Interface substitutions in an antibody Fv designed against a molybdopterin synthase sulfur carrier subunit

A surface that mixes aromatic, polar and charged groups poses a problem of balance: a binder must cover nonpolar atoms without stripping water from polar ones that it cannot partner. The site on the molybdopterin synthase sulfur carrier subunit from an unclassified Chryseobacterium was such a surface. All structures and outcomes described here were computational predictions, assessed at the interface and not measured.

Target sequence: MKIKLNYYGKLTEITKKSSEKIDVEEMNVKSLKEKLGELYQSFRDITYQFAENNTMLEDKDVIQSEELDVFPPFSGG

Starting Fv: VH: QVQLVQSGAEVKKPGSSVKVSCKASGYTFSNNFIHWVRQAPGQGLEWMGVILLVFGFADYNQRFKGRVTITADESTSTAYMELSSLRSEDTAVYYCARLMFRKDDKLYWGQGTLVTVSS VL: DIVMTQTPLSLSVTPGQPASISCRSSRSLLDSAGNPLLHWYLQKPGQSPQLLIYKASKLDIGVPDRFSGSGSGTDFTLKISRVEAEDVGVYYCSQIGKNSLTFGQGTKLEIK

Computed backbone of the complex, before any changes:
Amino acid sequence: MKIKLNYYGKLTEITKKSSEKIDVEEMNVKSLKEKLGELYQSFRDITYQFAENNTMLEDKDVIQSEELDVFPPFSGG
Amino acid sequence: QVQLVQSGAEVKKPGSSVKVSCKASGYTFSNNFIHWVRQAPGQGLEWMGVILLVFGFADYNQRFKGRVTITADESTSTAYMELSSLRSEDTAVYYCARLMFRKDDKLYWGQGTLVTVSS
Amino acid sequence: DIVMTQTPLSLSVTPGQPASISCRSSRSLLDSAGNPLLHWYLQKPGQSPQLLIYKASKLDIGVPDRFSGSGSGTDFTLKISRVEAEDVGVYYCSQIGKNSLTFGQGTKLEIK
């Protein structure tokens, strides 16, 4: 099962790309976070969020779209 | 069709702060990136930061870390850039520029706001 | 961070003569679909920047066809086949990421 991820902010420096398609075993946030932590060590140590159709996803959520946006932790001024 | 209107020119003393506004019309405000770019006299374009209100996302050029704050007010369709601890080298024209989220990659620029920092 | 390097930084051209401006990025600007996310802007005197070319080679609406862009990956070129007086200004290459902008230093074009 493939999901297209669009990376924002400093996440592009971690991945070295603006987007990619990722294979996951299950269409849920927990599985996707586990996969990203396997692909990129830095994702294990930072807080980041997925958005689906203008809605932020929680760790317990099921993914219903084939495309997500990935936002880094909020950076205060 | 899309218009960005910025606040007027300002003269500031070193050590003070400036807050430049950027009012948008003709489109939905919350799902657009609003970027801030400055240009010192005779110099190039320098990206300062961005806000995307619909996701509460903001990010900043590391060179301005700790001095710049970008905010937005959806009810008035206005973005703000505040630069603190002003120095003479902060004298520049400050632009806001809009980029539609998940749409075309064309920037729409405001008219620019001259900020002069002098004693 | 991406660094964009333009050459030359200044160009004086006789009207009717060609001009060429190079832009090099510190890393590839290709997206996952293979599109080069490199754009060219012209800032005429006293004006905000205006788009000329997007995705390395596509002319924005209303841009004369004497402008052209080429390149992919890290090396890009803007060409003007015949420079006219209205082409005076500073040319910037730019990358537009998902949430950031990077600009080259600019190339000032003047008529001699």
């Amino acid at each position: 099962m493939k999901i297209k991820l669009n990376y924002y902010g400093k996440l592009t420096e971690i991945t070295k790309k603006s987007s990619e398609k990722i294979d996951v075993e299950e269409m849920n946030v927990k599985s996707l976070k586990e996969k990203l932590g396997e692909l990129y060590q830095s994702f294990r140590d930072i807080t980041y969020q997925f958005a689906e159709n203008n809605t932020m996803l929680e760790d317990k959520d099921v993914i219903q779209s084939e495309e997500l946006d990935v936002f880094p932790p909020f950076s205060g001024g | 069709q899309v218009q960005l209107v910025q606040s007027g020119a300002e003269v500031k003393k070193p050590g003070s702060s400036v807050k430049v506004s950027c009012k948008a019309s003709g489109y939905t405000f919350s799902n657009n990136f609003i970027h801030w770019v400055r240009q010192a006299p005779g110099q190039g374009l320098e990206w300062m930061g961005v806000i995307l209100l619909v996701f509460g996302f903001a990010d900043y050029n590391q060179r301005f870390k700790g001095r710049v704050t970008i905010t937005a007010d959806e009810s008035t369709s206005t973005a703000y850039m505040e630069l603190s601890s002003l120095r003479s080298e902060d004298t520049a024209v400050y632009y806001c520029a809009r980029l539609m989220f998940r749409k075309d990659d064309k920037l729409y620029w405001g008219q620019g706001t001259l900020v002069t920092v002098s004693s | 961070d991406i660094v964009m390097t333009q050459t030359p930084l200044s160009l004086s051209v006789t009207p009717g003569q060609p001009a060429s401006i190079s832009c090099r990025s510190s890393r590839s600007l290709l997206d996952s679909a293979g599109n080069p996310l490199l754009h060219w802007y012209l800032q005429k005197p006293g004006q905000s920047p205006q788009l000329l070319i997007y995705k390395a080679s596509k002319l924005d609406i209303g841009v004369p066809d004497r402008f052209s862009g080429s390149g992919s990956g890290t090396d890009f070129t803007l060409k003007i086949s015949r420079v006219e007086a209205e082409d005076v200004g500073v040319y910037y290459c730019s990358q537009i990421g998902k949430n950031s902008l990077t600009f080259g230093q600019g190339t000032k074009l003047e008529i001699k």

Binder residues are labelled HC (heavy chain) or LC (light chain), and numbering is sequential along each chain. Each variant was built on and compared with the reference, the best design up to that point.

HC Phe101Leu, in CDR-H3, was expected to make little difference. The starting design had no reliably predicted binding position, so there were no earlier contacts to compare, and the leucine only grazed target Tyr8, Asn54 and Asp69. The starting design remained the reference.

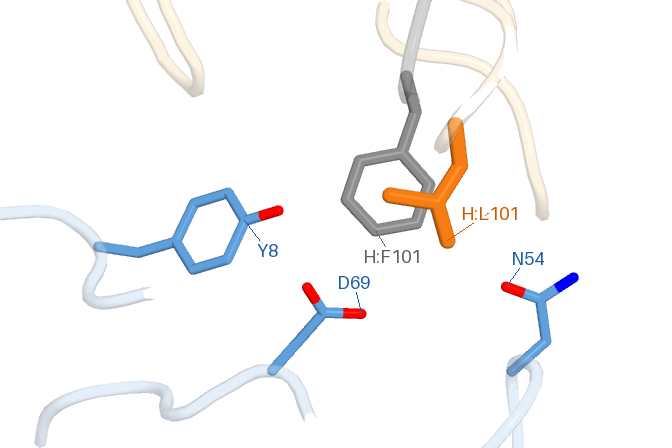
HC Phe101Leu near target Tyr8, Asn54 and Asp69, with the old side chain gray, the new one orange and target residues blue. Dashes in these pictures mark polar contacts in a single prediction; the text goes by what most predictions agree on, which may be fewer bonds.

HC Val54Asn in CDR-H2, combined with LC Ala33Asp in CDR-L1, was expected to help. The aspartate formed a salt bridge with target Lys4, while the asparagine made only slight contact with target Asn54. The charge pair plausibly helped to locate the Fv, although the two substitutions were not assessed separately. Both were carried forward.

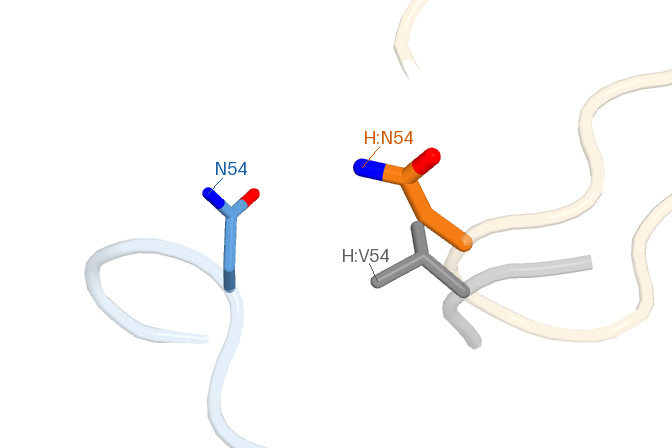
HC Val54Asn beside target Asn54.

In CDR-L3, LC Lys98Gly was expected to help and entered the reference. The lysine had hydrogen-bonded to target Asn6 and rested against Asn6 and Tyr8, whereas glycine merely brushed target Tyr7, Tyr8 and Ser18. Elsewhere, LC Arg27 now met target Lys16, and LC Ser32 gained packing and a backbone hydrogen bond with target Ser19. Removing the long side chain may have let CDR-L1 settle against the target.

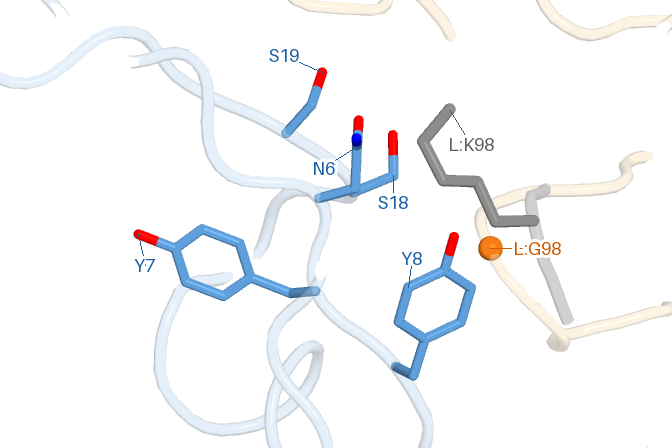
LC Lys98Gly with target Asn6, Tyr7, Tyr8, Ser18 and Ser19.

LC Asp33Thr was expected to hurt greatly and was not kept. In the reference, the aspartate formed salt bridges with target Lys4 and Lys21, both on strands. The neutral threonine held no stable contact, and neighbouring LC Ser32 lost its packing and backbone hydrogen bond with target Ser19. The negative charge therefore appeared to anchor this stretch of CDR-L1.

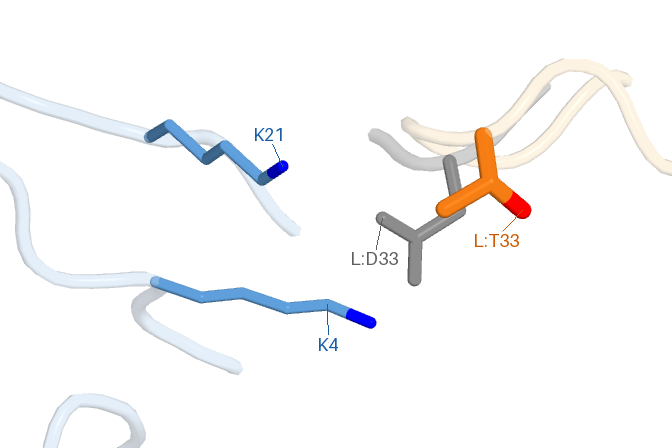
LC Asp33Thr with target Lys4 and Lys21.

Adding a hydroxyl in CDR-H2, through HC Phe55Tyr, was expected to hurt. Either ring lay against target Ala51, Asn54, Met56 and Phe71, and tyrosine also hydrogen-bonded to the backbone and side chain of target Asn54. The contacts alone did not explain the decline; possibly the new bonds failed to repay the cost of removing the hydroxyl from water. Phenylalanine was retained.

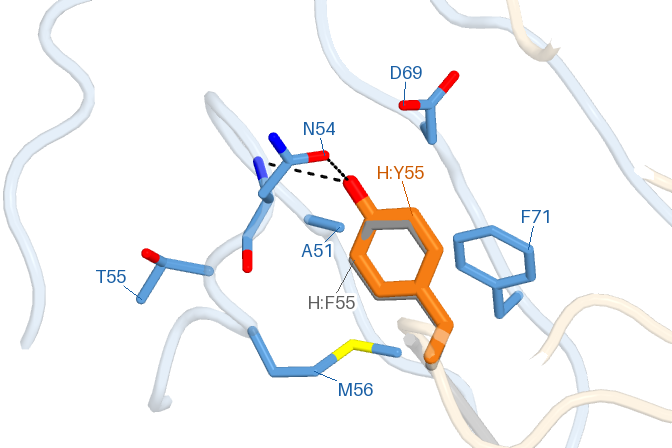
HC Phe55Tyr among target Ala51, Asn54, Thr55, Met56, Asp69 and Phe71.

A variant pairing HC Phe55Tyr with HC Arg102Gln, in CDR-H3, was expected to hurt severely and was set aside. The arginine had lain against target Glu67 and formed a salt bridge with target Asp69, but the variant could not be placed on the target reliably. Because the tyrosine alone had done less harm, losing the positive charge probably added to the damage.

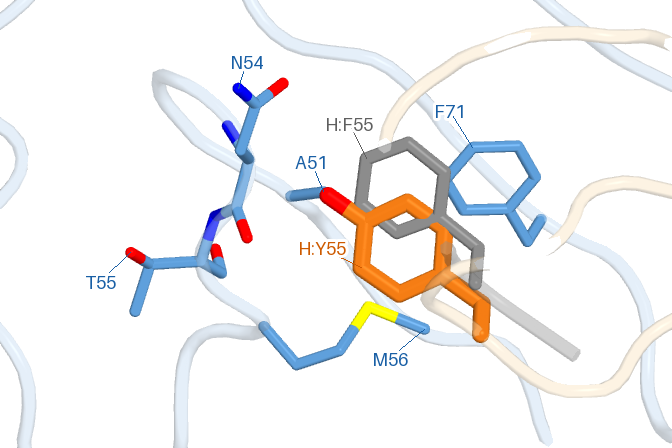
HC Phe55Tyr with target Ala51, Asn54, Thr55, Met56 and Phe71.

Together, HC Arg102Gly and LC Gly97Tyr were expected to hurt. Glycine gave up the arginine's contacts with target Glu67 and Asp69, and HC Phe101 came away from target Tyr8. In CDR-L3, where LC Gly97 had only skimmed target Ser18, tyrosine packed against target Thr12, Lys17 and Ser18 and hydrogen-bonded to the backbone of target Lys16 and Lys17. These gains may have been outweighed by the losses in CDR-H3, although neither substitution was isolated. The reference stood.

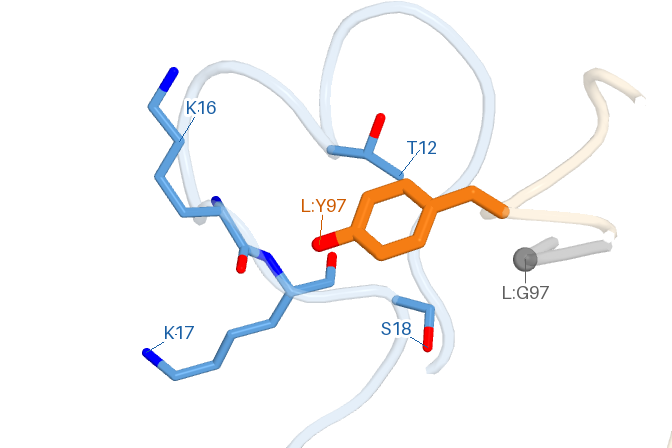
LC Gly97Tyr with target Thr12, Lys16, Lys17 and Ser18.

The adjacent substitutions HC Phe101Ile and HC Arg102Phe were expected to hurt greatly, and neither was kept. In the reference, HC Phe101 covered target Tyr8, Asp69 and Phe71, beside the arginine's salt bridge. The variant had no dependable binding position. An entirely nonpolar pair probably suited the target's acidic residues poorly, and the loss of the ring at HC 101 may have contributed.

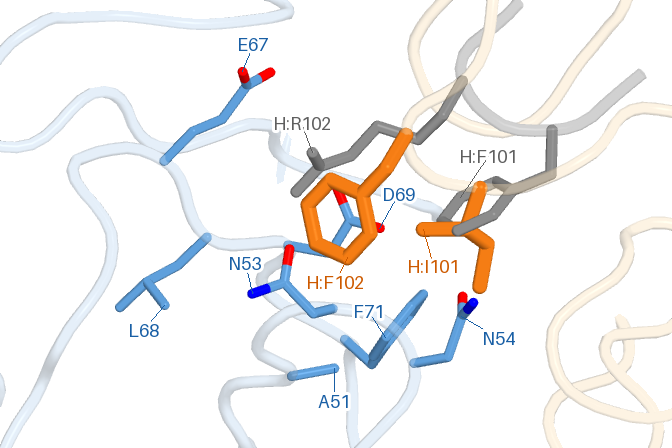
HC Phe101Ile and HC Arg102Phe with target residues including Asn54, Glu67, Asp69 and Phe71.

LC Asp31Tyr, in CDR-L1, was expected to hurt. The aspartate had made marginal contact with target Ser18 and Ser19, and the tyrosine was similarly peripheral at target Lys17 and Ser18, but the Fv shifted. HC Phe57 exchanged target Pro72 for Met56, HC Arg102 reached target Asn6, and HC Phe101 left target Asp69. LC Arg27 traded packing against target Lys16 for a salt bridge with target Glu13. The bulkier residue seemed to impose a poorer overall fit and was not adopted.

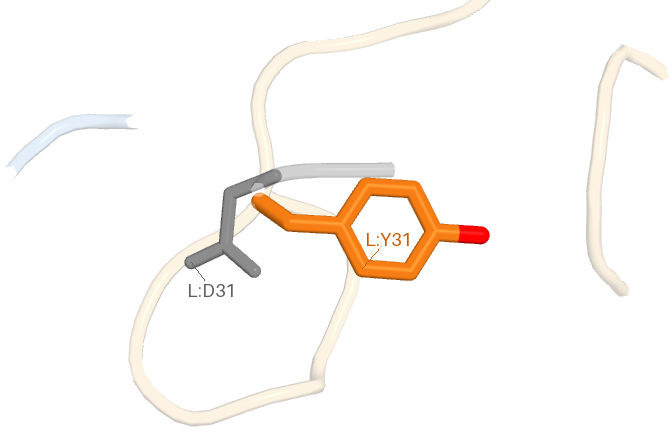
LC Asp31Tyr, with the old binder superimposed on the new pose.

In CDR-H2, HC Phe57Ile was expected to hurt substantially. The phenylalanine had spanned target Tyr8, Gly9, Phe71 and Pro72, whereas isoleucine reached only target Phe71 and Phe74. LC Ser32 also lost its packing against target Ser19. A smaller, branched side chain apparently could not cover this patch as the flat ring did, and the reference was unchanged.

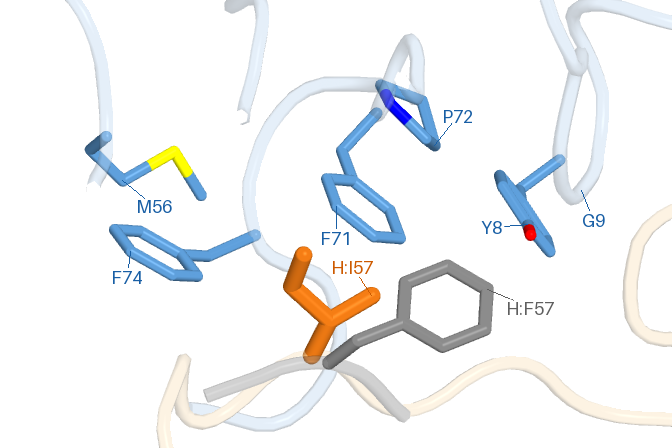
HC Phe57Ile with target Tyr8, Gly9, Met56, Phe71, Pro72 and Phe74.

Combining LC Asp31Tyr with LC Asp33Glu was expected to hurt, and the pair was dropped. The previously marginal LC 31 position now made backbone-to-backbone hydrogen bonds with target Lys16 and Ser18, but glutamate did not preserve the salt bridges to target Lys4 and Lys21. As the Fv moved, HC Asp59 hydrogen-bonded to target Ser75 and HC Arg102 to target Asn6, while HC Phe101 exchanged target Asp69 for Ser18. HC Phe57 lost target Pro72, and LC Arg27 lost target Lys16. Since the tyrosine alone had also moved the Fv, the outcome could not be assigned to glutamate's extra length.

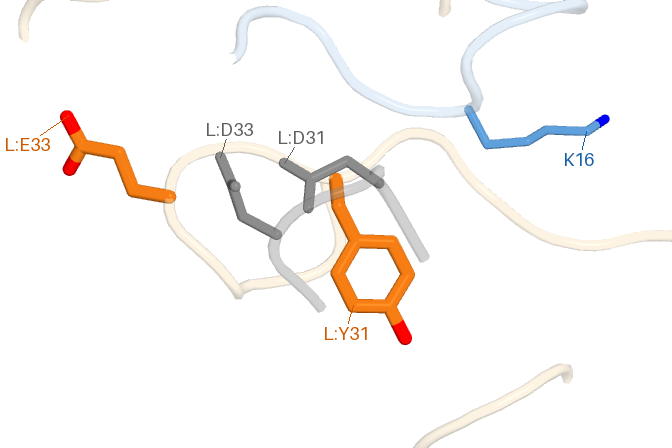
LC Asp31Tyr and LC Asp33Glu near target Lys16, with the old binder superimposed on the new pose.

HC Gly56Asn with LC Ser32Ala was expected to help, and this variant became the reference. In CDR-H2, asparagine rested against target Phe74, which glycine had scarcely reached. In CDR-L1, alanine gave up the serine's side-chain hydrogen bond to target Ser19, kept the backbone bond and the packing against target Ser19 and Glu20, and added contact with target Lys4. LC Arg27 also gained a salt bridge with target Glu13. Closer packing in either loop could have accounted for the benefit.

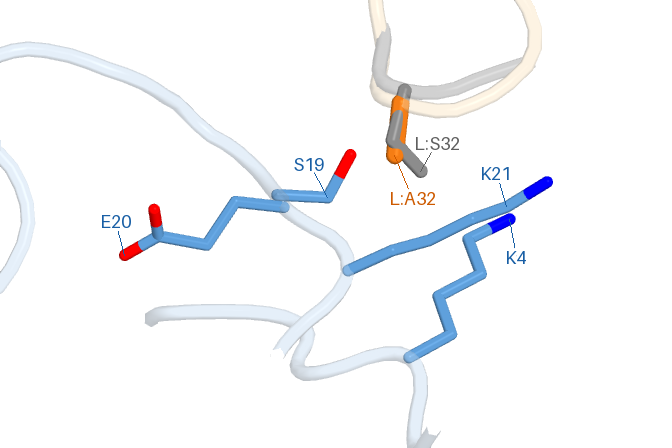
LC Ser32Ala with target Lys4, Ser19, Glu20 and Lys21.

Repeated on this reference, HC Phe57Ile was expected to hurt and was again discarded. Isoleucine contacted target Phe71 and Phe74 but surrendered the ring's hold on target Tyr8, Gly9 and Pro72. In addition, HC Asn56 lost target Phe74 and HC Phe101 lost target Tyr8. Declines in both backgrounds suggested that the ring itself mattered.

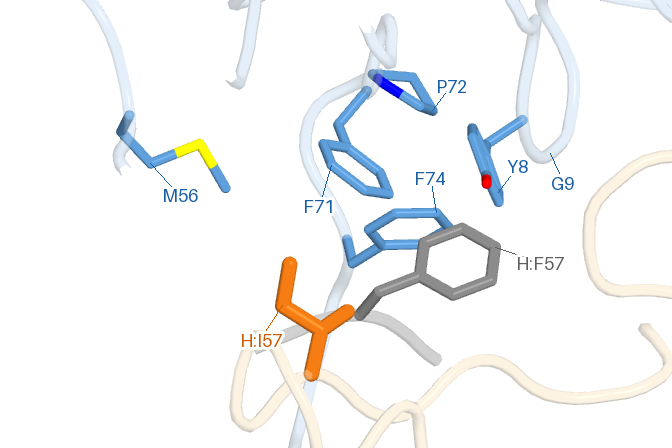
HC Phe57Ile among target Tyr8, Gly9, Met56, Phe71, Pro72 and Phe74.

LC Asn99Ala, in CDR-L3, was expected to help and was carried forward. The asparagine had packed against target Tyr8 and hydrogen-bonded to the backbone of target Gly9. Alanine made only light contact with target Tyr8, but adjacent LC Gly98 now formed a backbone-to-backbone hydrogen bond with target Gly9. The smaller side chain probably allowed the main chain to approach and take over the polar contact.

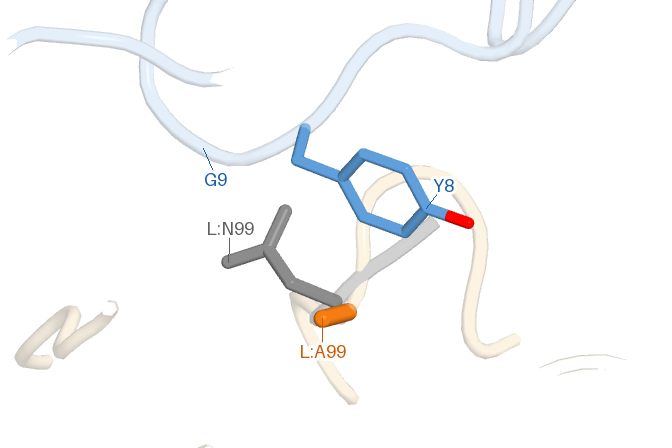
LC Asn99Ala beside target Tyr8 and Gly9.

The CDR-L1 pair LC Ala32Gly and LC Asp33Lys was expected to hurt severely. Glycine kept the backbone hydrogen bond to target Ser19 but lost the alanine's packing. Lysine replaced the salt bridges to target Lys4 and Lys21 with a positive charge pressed against target Lys4. Farther away, HC Asn54 lost its hydrogen bond to target Asn54, and HC Tyr60 left target Gly77. Charge reversal was a likely cause, consistent with the threonine variant, though glycine may have contributed. Neither substitution was retained.

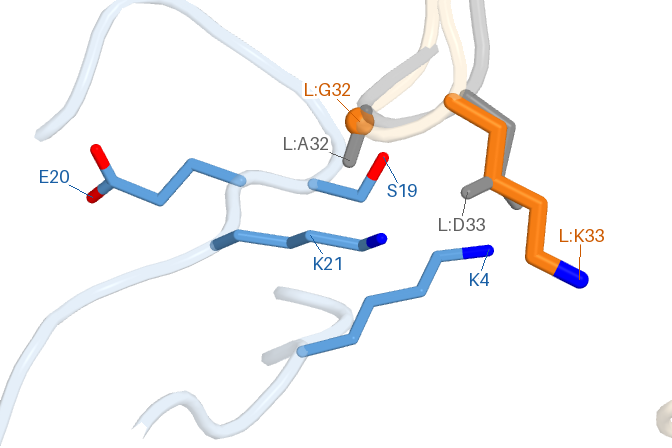
LC Ala32Gly and LC Asp33Lys with target Lys4, Ser19, Glu20 and Lys21.

HC Asn31Leu, in CDR-H1, was expected neither to help nor to hurt, leaving the reference in place. Leucine packed against target Asn54, which the original side chain had only grazed. The hydrogen bond from HC Asn54 moved from that target residue's side chain to its backbone, and HC Tyr60 lost contact with target Gly77. The gains and losses appeared to cancel.

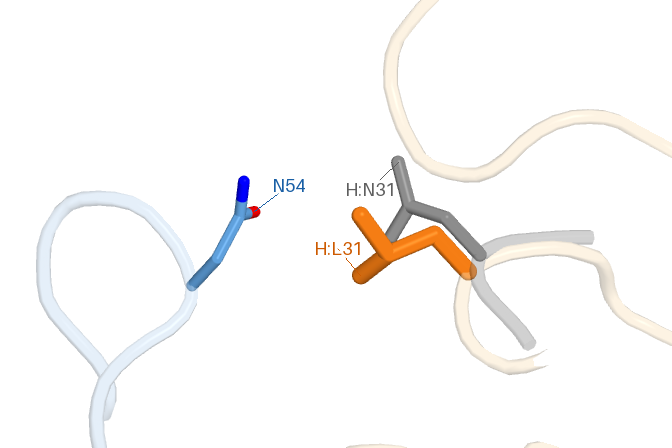
HC Asn31Leu beside target Asn54.

In CDR-H2, HC Ala58Leu was expected to be roughly neutral and was not adopted. Alanine had hardly reached target Ser75, whereas leucine hydrogen-bonded to it through the backbone and lay against target Gly76. These contacts involved the target's glycine-rich C-terminal tail, whose likely flexibility may have limited their value.

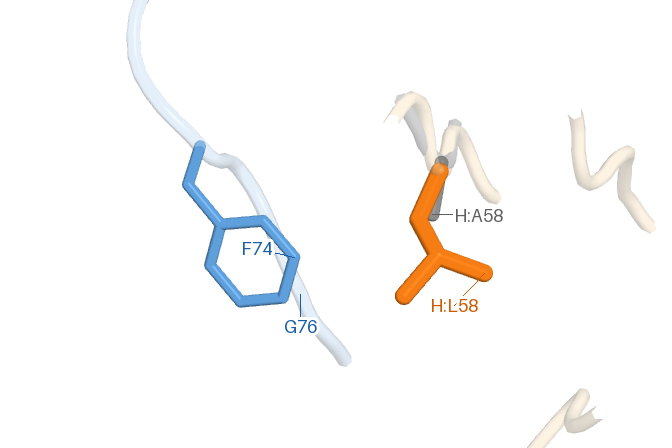
HC Ala58Leu with target Phe74 and Gly76.

The best design overall carried HC Val54Asn and HC Gly56Asn together with LC Ser32Ala, LC Ala33Asp, LC Lys98Gly and LC Asn99Ala. Collectively, these were expected to help greatly relative to the start, and the interface was predicted with confidence.

Final Fv: VH: QVQLVQSGAEVKKPGSSVKVSCKASGYTFSNNFIHWVRQAPGQGLEWMGVILLNFNFADYNQRFKGRVTITADESTSTAYMELSSLRSEDTAVYYCARLMFRKDDKLYWGQGTLVTVSS VL: DIVMTQTPLSLSVTPGQPASISCRSSRSLLDADGNPLLHWYLQKPGQSPQLLIYKASKLDIGVPDRFSGSGSGTDFTLKISRVEAEDVGVYYCSQIGGASLTFGQGTKLEIK

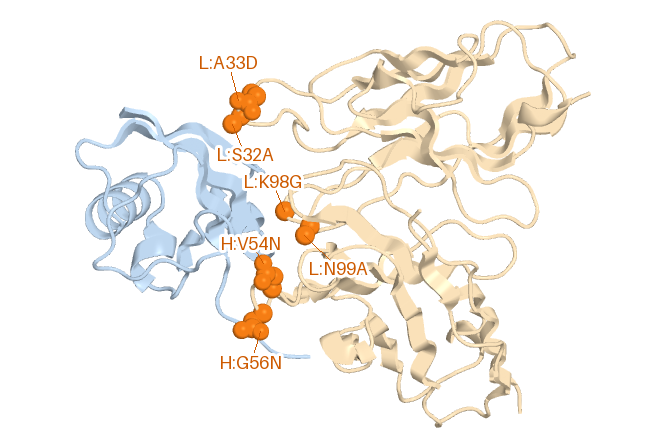
The final complex, with the target pale blue, the binder pale orange and side chains that differ from the start as orange spheres.

The predictions favored an aromatic core over target Tyr8 and Phe71, formed by HC Phe55, HC Phe57 and HC Phe101 with support from HC Phe33 and HC Leu52. Phenylalanine was preferred to tyrosine at HC 55 and to isoleucine at HC 57, while the need for a ring at HC 101 was less certain. Around this core, they favored complementary charges: aspartate at LC 33 facing target Lys4 and Lys21 and, judging from combined substitutions, arginine at HC 102 facing target Glu67 and Asp69.

Small residues were favored at LC 32, LC 98 and LC 99, where the binder's backbone approached target Ser19 and Gly9. Asparagines at HC 54 and HC 56 met target Asn54 and Phe74, although, like LC Ala32, they were introduced only in pairs. The predictions argued against neutralizing or reversing the paired charges, adding a hydroxyl at HC 55, removing the ring at HC 57, and placing a bulky residue at LC 31.